# A minibinder interface on Thermovirga ribosomal RNA large subunit methyltransferase H

The binder covers a surface of Thermovirga ribosomal RNA large subunit methyltransferase H formed by two helical segments and neighbouring loops, where nonpolar side chains lie among charged ones. The binder, 67 residues long, meets it with its second and third helices and the loop between them.

Target sequence: MKIEILTVGKPKASYVKDGLSEYLKRLKVHLPLSMKHVPDRSKRKNAEKVLEEEGKEILSTVGDEDFLVLLDVDGRLVDSVSFAAWVQKKLNETPKKLIFCVGGAYGVSEDVKRRANFLLSLSPMTFPHEMSLLILVEQLYRAVMINKGSAYHH

Starting binder sequence: SREDRRRRIIAAMRARAEELRESGNEELYAIFAFLLDLLENAPFPGTFRFFFRMFIEILNEFEEERQ

All structures and changes in binding are computed, and none has been checked by experiment. Each variant is made from, and compared with, the best design so far, called the parent sequence. Residues belong to the binder unless marked as the target's.

## Helix 3 and the target helices

The first variant combines p.Glu27Asn, p.Leu28Phe and p.Thr47Glu. Originally, Glu27 rests on target Met125, Leu28 has no stable contact, and Thr47 hydrogen-bonds to target Tyr23. Predicted affinity falls far below that of the parent sequence. No reliable bound arrangement emerges, so the loss cannot be traced to one replacement.

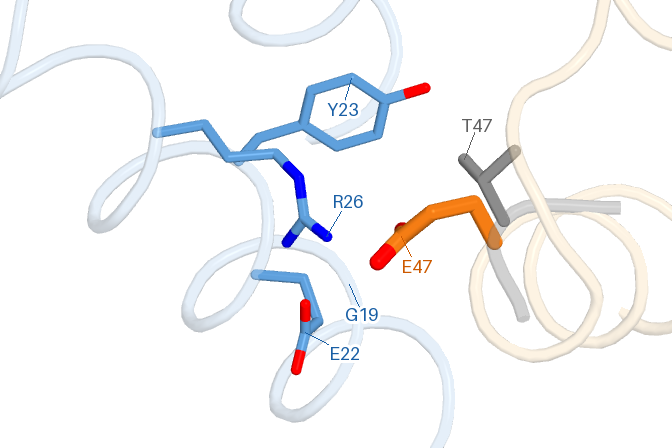
The p.Thr47Glu replacement is overlaid on the parent pose near target Gly19, Glu22, Tyr23 and Arg26, with the old side chain gray, the new one orange and target residues blue. Here and below, any dashes link polar atoms that lie close in one sampled model; a bond that most other predictions lack is treated as absent in the text.

The replacement p.Phe51Trp enlarges a ring that lies against target Tyr23, Leu134, Ile135 and Glu138. With it in place, the modelled binder roughly matches the parent sequence, which is retained. Tryptophan keeps these neighbours and hydrogen-bonds to target Tyr23, while Thr47 loses its bond to that tyrosine. The gain and loss may cancel.

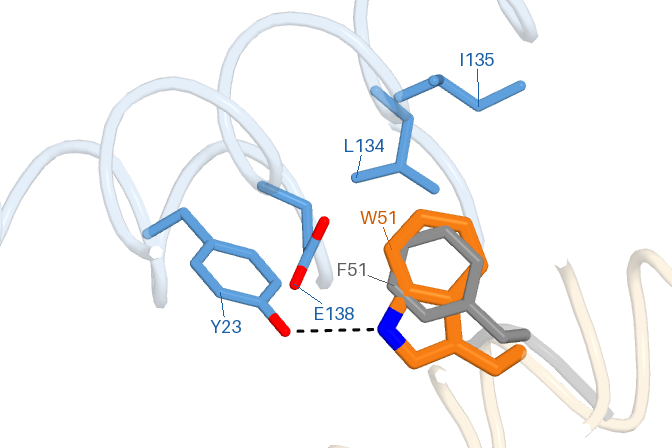
The p.Phe51Trp replacement is shown with target Tyr23, Leu134, Ile135 and Glu138.

At the same site, p.Phe51Leu exchanges the ring for a smaller, branched side chain. The binder is expected to bind less tightly. It cannot be placed with confidence, but leucine plausibly fills too little of a space that accepts either aromatic residue.

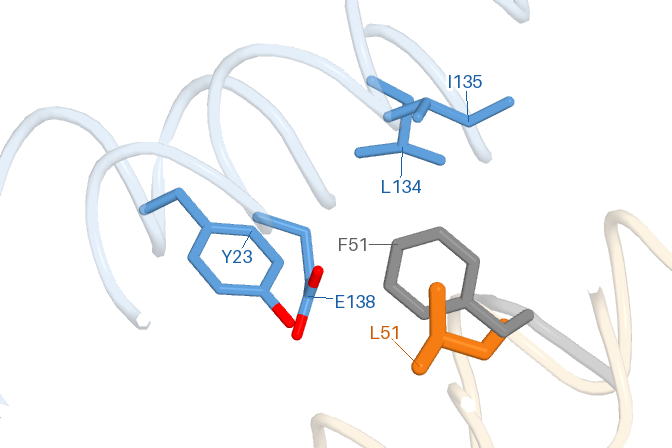
The p.Phe51Leu replacement is shown with target Tyr23, Leu134, Ile135 and Glu138.

## The paired faces of helices 2 and 3

The next variant carries p.Leu38Arg in helix 2 with p.Ile58Trp and p.Glu61Arg in helix 3. Leu38 touches target Glu138, Ile58 touches target Phe127 and Met131, and Glu61 has no lasting partner. The predicted interface is better, and this variant becomes the parent sequence. Arg38 forms a salt bridge with target Glu138, although it approaches the like-charged target Arg142, which now pairs with binder Asp37. Trp58 keeps the isoleucine's partners, and Arg61 reaches target Pro128. Charge pairing and broader packing may both contribute, but neither is isolated.

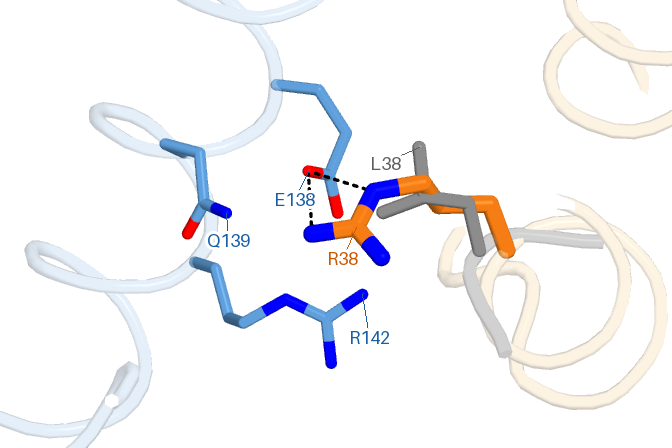
The p.Leu38Arg replacement is shown with target Glu138, Gln139 and Arg142.

Aromatic residues enter through p.Arg38Trp, p.Thr47Tyr and p.Glu57Trp. Arg38 pairs with target Glu138, Thr47 bonds to target Tyr23, and Glu57 grazes target Tyr15 and Met131. Computed association is strongly disfavored relative to the parent sequence. There is no dependable pose, leaving crowding and removal of the salt bridge as possible causes.

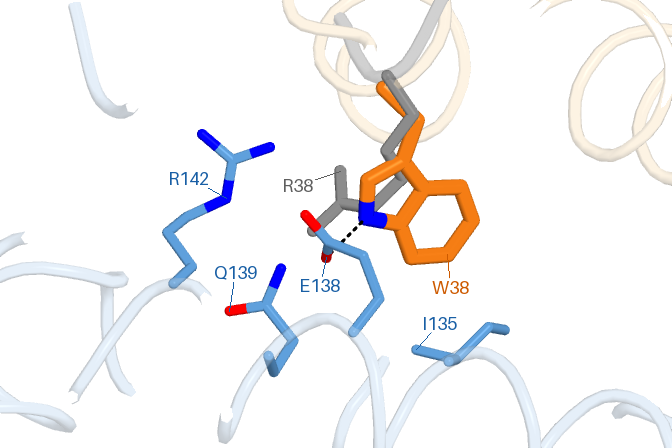
The p.Arg38Trp replacement is shown with target Ile135, Glu138, Gln139 and Arg142.

In helix 3, p.Phe50Ile is combined with p.Phe51Trp. Phe50 covers target Asp18, Gly19 and Glu22, while Phe51 meets target Tyr23, Leu134 and Glu138. Predicted affinity improves, and both replacements are carried forward. Ile50 trades target Glu22 for target Leu134, and Trp51 hydrogen-bonds to target Tyr23 and touches target Ile135. Since tryptophan alone makes little difference in the starting sequence, the gain may come from isoleucine or from a smaller neighbour accommodating the larger ring.

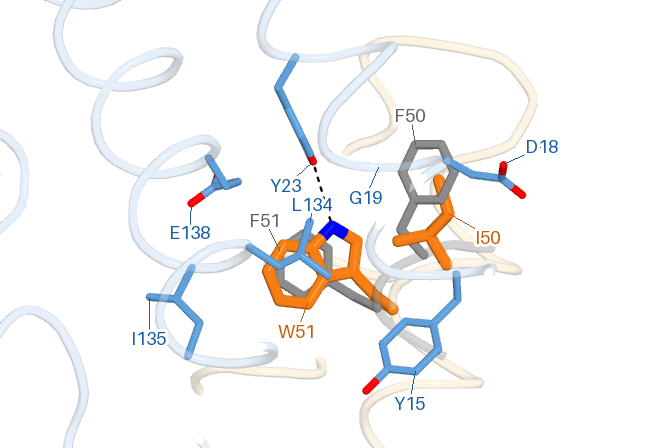
The p.Phe50Ile and p.Phe51Trp replacements are shown with target Tyr15, Asp18, Gly19, Tyr23, Leu134, Ile135 and Glu138.

## The connecting loop and the interface margins

Another variant joins p.Phe44Met, p.Thr47Val and p.Arg53Gln. The loop's Phe44 lies across target Glu22, Tyr23 and Arg26, Thr47 now only brushes target Tyr23, and Arg53 touches target Tyr15. With these replacements, the modelled binder greatly underperforms the parent sequence. Val47 and Gln53 contact the respective tyrosines, but Met44 scarcely reaches the target, suggesting weakened loop packing.

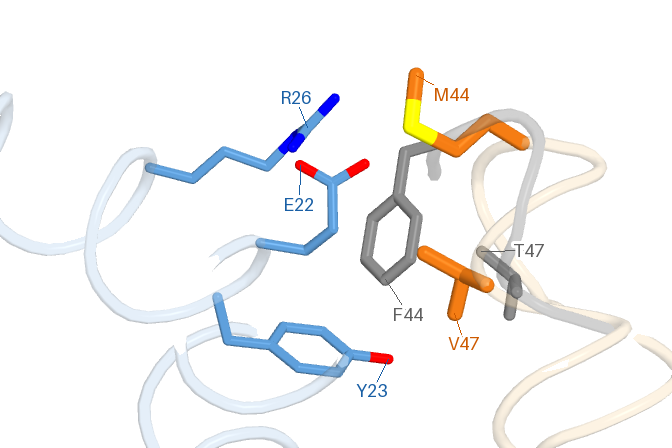
The p.Phe44Met and p.Thr47Val replacements are shown with target Glu22, Tyr23 and Arg26.

In helix 2, p.Ile31Val shortens a side chain resting on target Met125. The binder is expected to bind about as tightly, and Ile31 stays. Valine keeps that contact and adds target Pro124, so the missing carbon seems dispensable.

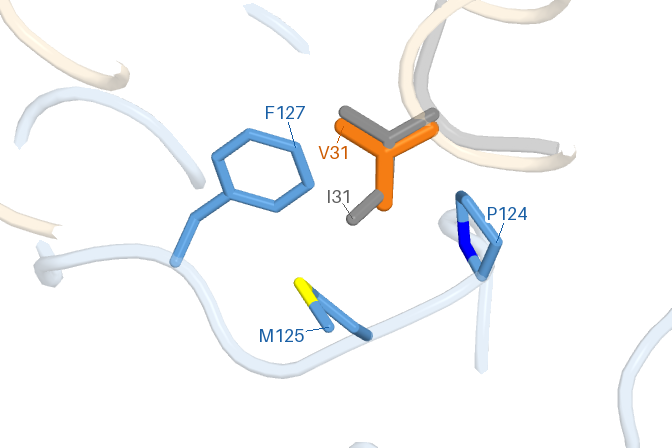
The p.Ile31Val replacement is shown with target Pro124, Met125 and Phe127.

The replacements p.Ala30Ser, p.Pro43Leu and p.Glu57Arg span both helices and the loop. Ala30 grazes target Pro124, Pro43 sits against target Tyr141 and Tyr152, and Glu57 meets target Tyr15. The predicted interface is far worse than that of the parent sequence. Ser30 and Arg57 contact the same partners, but Leu43 loses target Tyr141, and a salt bridge between binder Arg49 and target Asp18 disappears. Either loss could contribute.

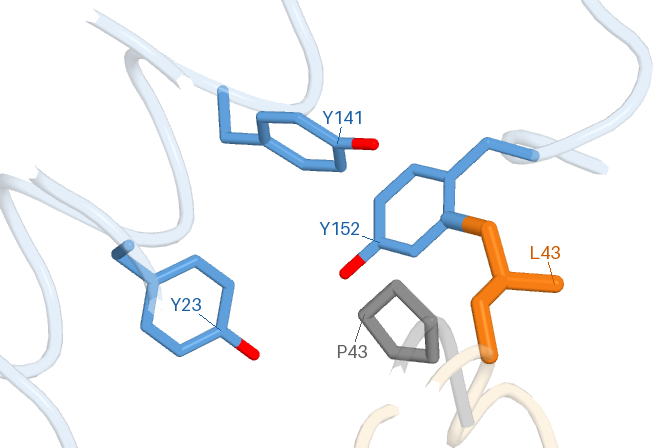
The p.Pro43Leu replacement is shown with target Tyr23, Tyr141 and Tyr152.

On its own, p.Trp58Phe shrinks the ring lying on target Phe127 and Met131. Computed association is disfavored relative to the parent sequence. Phe58 touches target Met125 and Phe127 but misses target Met131, suggesting that tryptophan's reach is useful.

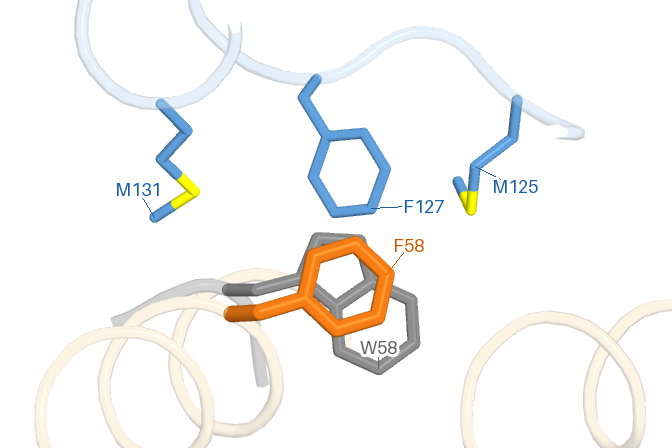
The p.Trp58Phe replacement is shown with target Met125, Phe127 and Met131.

In the loop, p.Pro43Lys removes the proline seated against target Tyr141 and Tyr152. Predicted affinity declines. Lysine only skims target Ala151, Tyr152 and His154. Proline's compact ring probably suits the tyrosines better and may also hold the loop in shape.

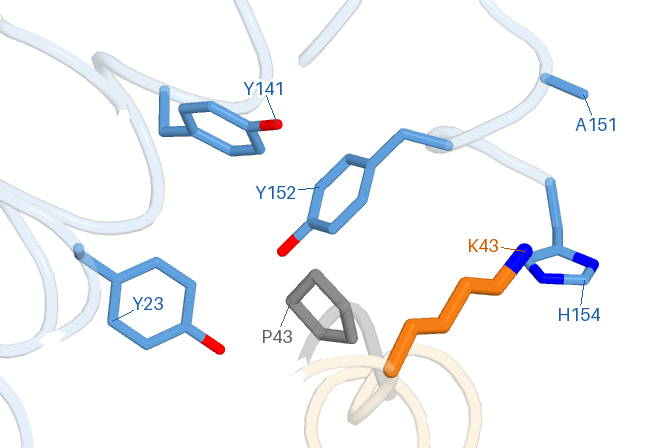
The p.Pro43Lys replacement is shown with target Tyr23, Tyr141, Ala151, Tyr152 and His154.

The pair p.Ile31Gln and p.Glu57His alters residues touching target Met125 and Tyr15, respectively. With both in place, the modelled binder falls far short of the parent sequence. Gln31 contacts target Pro124 and Met125, and His57 shifts to target Met131. Meanwhile, Trp58 loses that methionine and Met54 loses target Tyr15. A polar amide on a nonpolar patch, or disturbed helix 3 packing, may be responsible.

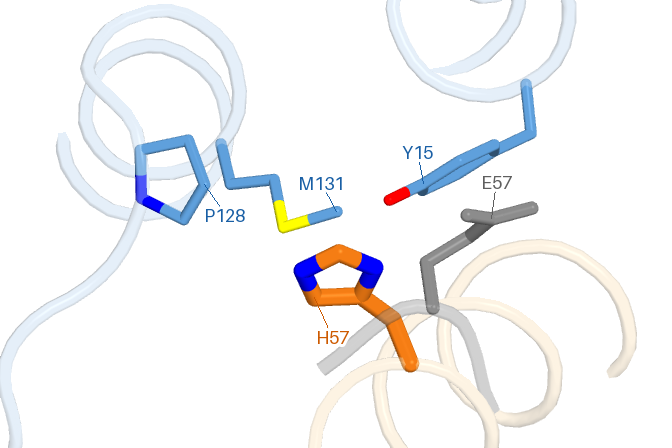
The p.Glu57His replacement is shown with target Tyr15, Pro128 and Met131.

The single replacement p.Phe44His changes the ring spanning target Glu22, Tyr23 and Arg26. The binder is expected to bind much less tightly. Histidine hydrogen-bonds to target Glu22 but gives up the packing, and Pro43 loses target Tyr141. A polar bond apparently cannot substitute for phenylalanine's broad nonpolar face.

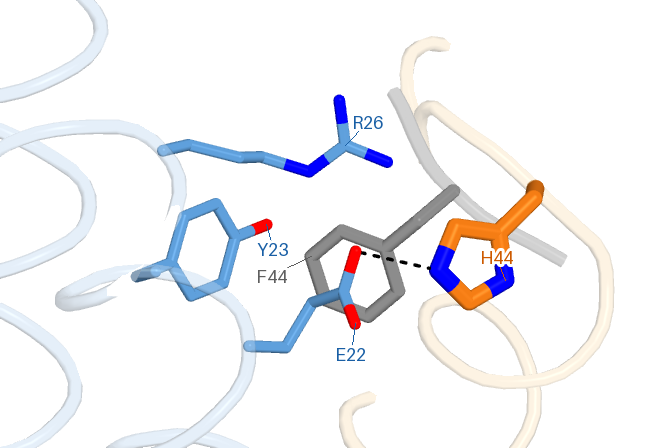
The p.Phe44His replacement is shown with target Glu22, Tyr23 and Arg26.

## The interface centre and adjoining loop

Together, p.Arg38Lys and p.Phe44Leu alter the partner of target Glu138 and the same loop ring. The predicted interface is worse than that of the parent sequence. Lys38 preserves the salt bridge, but Asp37 loses its own with target Arg142. Leu44 leaves target Glu22 and takes over target Tyr141 and Tyr152 from Pro43. Conserving charge and hydrophobicity thus seems insufficient when shapes change.

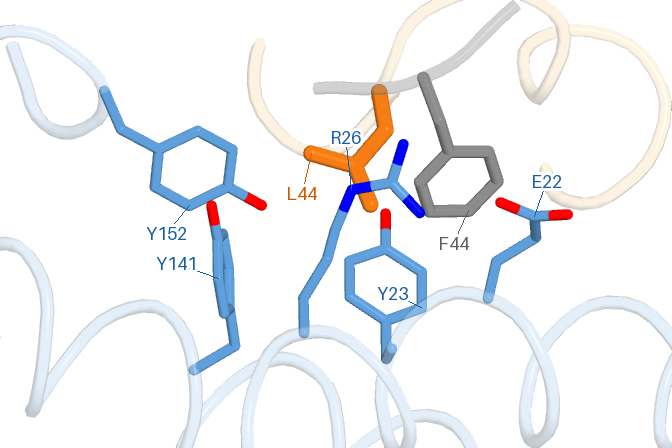
The p.Phe44Leu replacement is shown with target Glu22, Tyr23, Arg26, Tyr141 and Tyr152.

The combination p.Arg38Tyr, p.Phe44Asp and p.Arg61Tyr changes those two sites and the arginine on target Pro128. Computed association is disfavored relative to the parent sequence. Tyr38 hydrogen-bonds to target Glu138 and Gln139, Asp44 forms a salt bridge with target Arg26, and Tyr61 stays on the proline. These bonds may not repay the loss of the Arg38 charge pair and Phe44 packing.

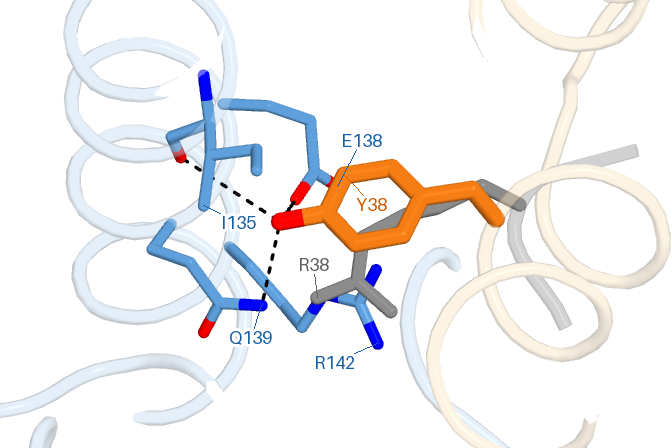
The p.Arg38Tyr replacement is shown with target Ile135, Glu138, Gln139 and Arg142.

Smaller side chains come with p.Phe44Ser, p.Met54Ala and p.Trp58Phe. Phe44 covers its patch around target Tyr23, Met54 touches target Tyr15, Phe127, Met131 and Ile135, and Trp58 shares target Phe127 and Met131. Predicted affinity drops. Ser44 hydrogen-bonds to target Arg26, Ala54 retains only target Tyr15, and Phe58 makes no persistent contact. Lost nonpolar packing is the likely cost.

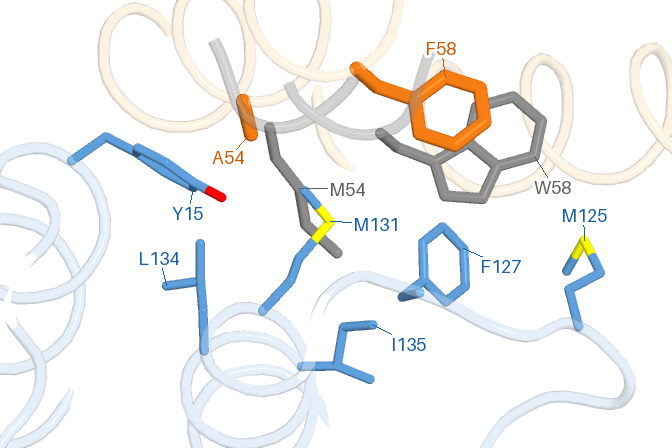
The p.Met54Ala and p.Trp58Phe replacements are shown with target Tyr15, Met125, Phe127, Met131, Leu134 and Ile135.

In helix 2, p.Phe34Met replaces a ring touching target Ile135. With it in place, the binder is predicted to outbind the parent sequence, and the replacement is kept. Met34 has the same partner, while Glu27, Leu28 and Ile31 gain contacts with target Pro124, Met125 and Phe127, respectively. The flexible side chain may let helix 2 settle against this target loop.

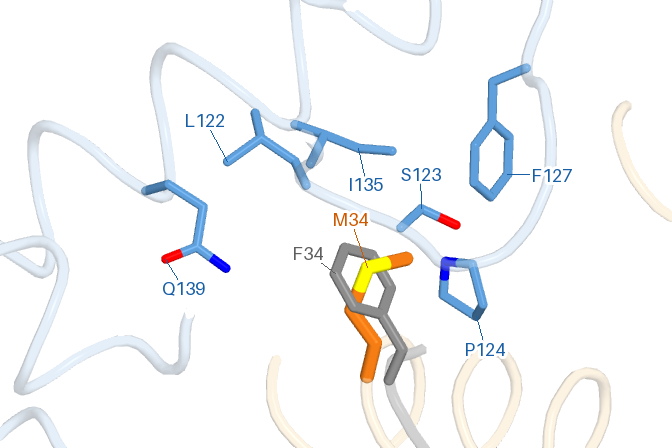
The p.Phe34Met replacement is shown with target Leu122, Ser123, Pro124, Phe127, Ile135 and Gln139.

## The whole interface

The best design carries p.Phe34Met, p.Leu38Arg, p.Phe50Ile, p.Phe51Trp, p.Ile58Trp and p.Glu61Arg. Its interface is confidently modelled, and its predicted binding is far better than that of the starting design.

Final binder sequence: SREDRRRRIIAAMRARAEELRESGNEELYAIFAMLLDRLENAPFPGTFRIWFRMFIEWLNRFEEERQ

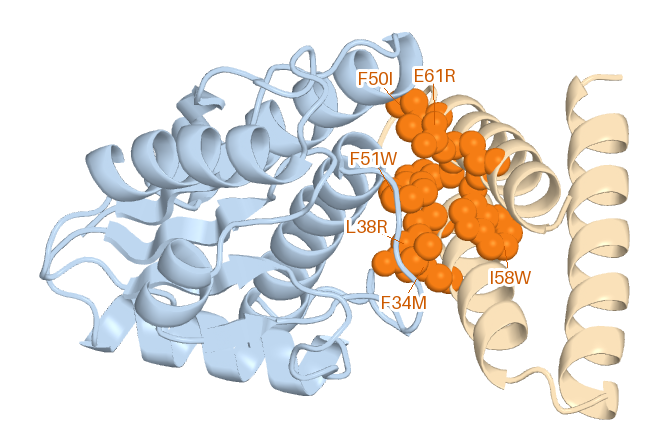
The final complex is shown with the target pale blue, the binder pale orange and side chains that differ from the start as orange spheres.

The predictions favor a well-filled nonpolar centre: an aromatic residue at binder position 51, flexible Met34 against target Ile135, and Trp58 across target Phe127 and Met131. Met54 packs in this centre too, though it is never varied alone. Position 31 accepts isoleucine or valine beside target Met125. Arg38 opposite target Glu138, Arg61 on target Pro128 and Ile50 beside Trp51 are supported only as parts of combinations.

In the loop, the predictions favor Pro43 against target Tyr141 and Tyr152, and Phe44 across target Glu22, Tyr23 and Arg26. They argue against replacing either, removing the ring at position 51 or shrinking it at 58, and trading broad packing for an isolated polar bond.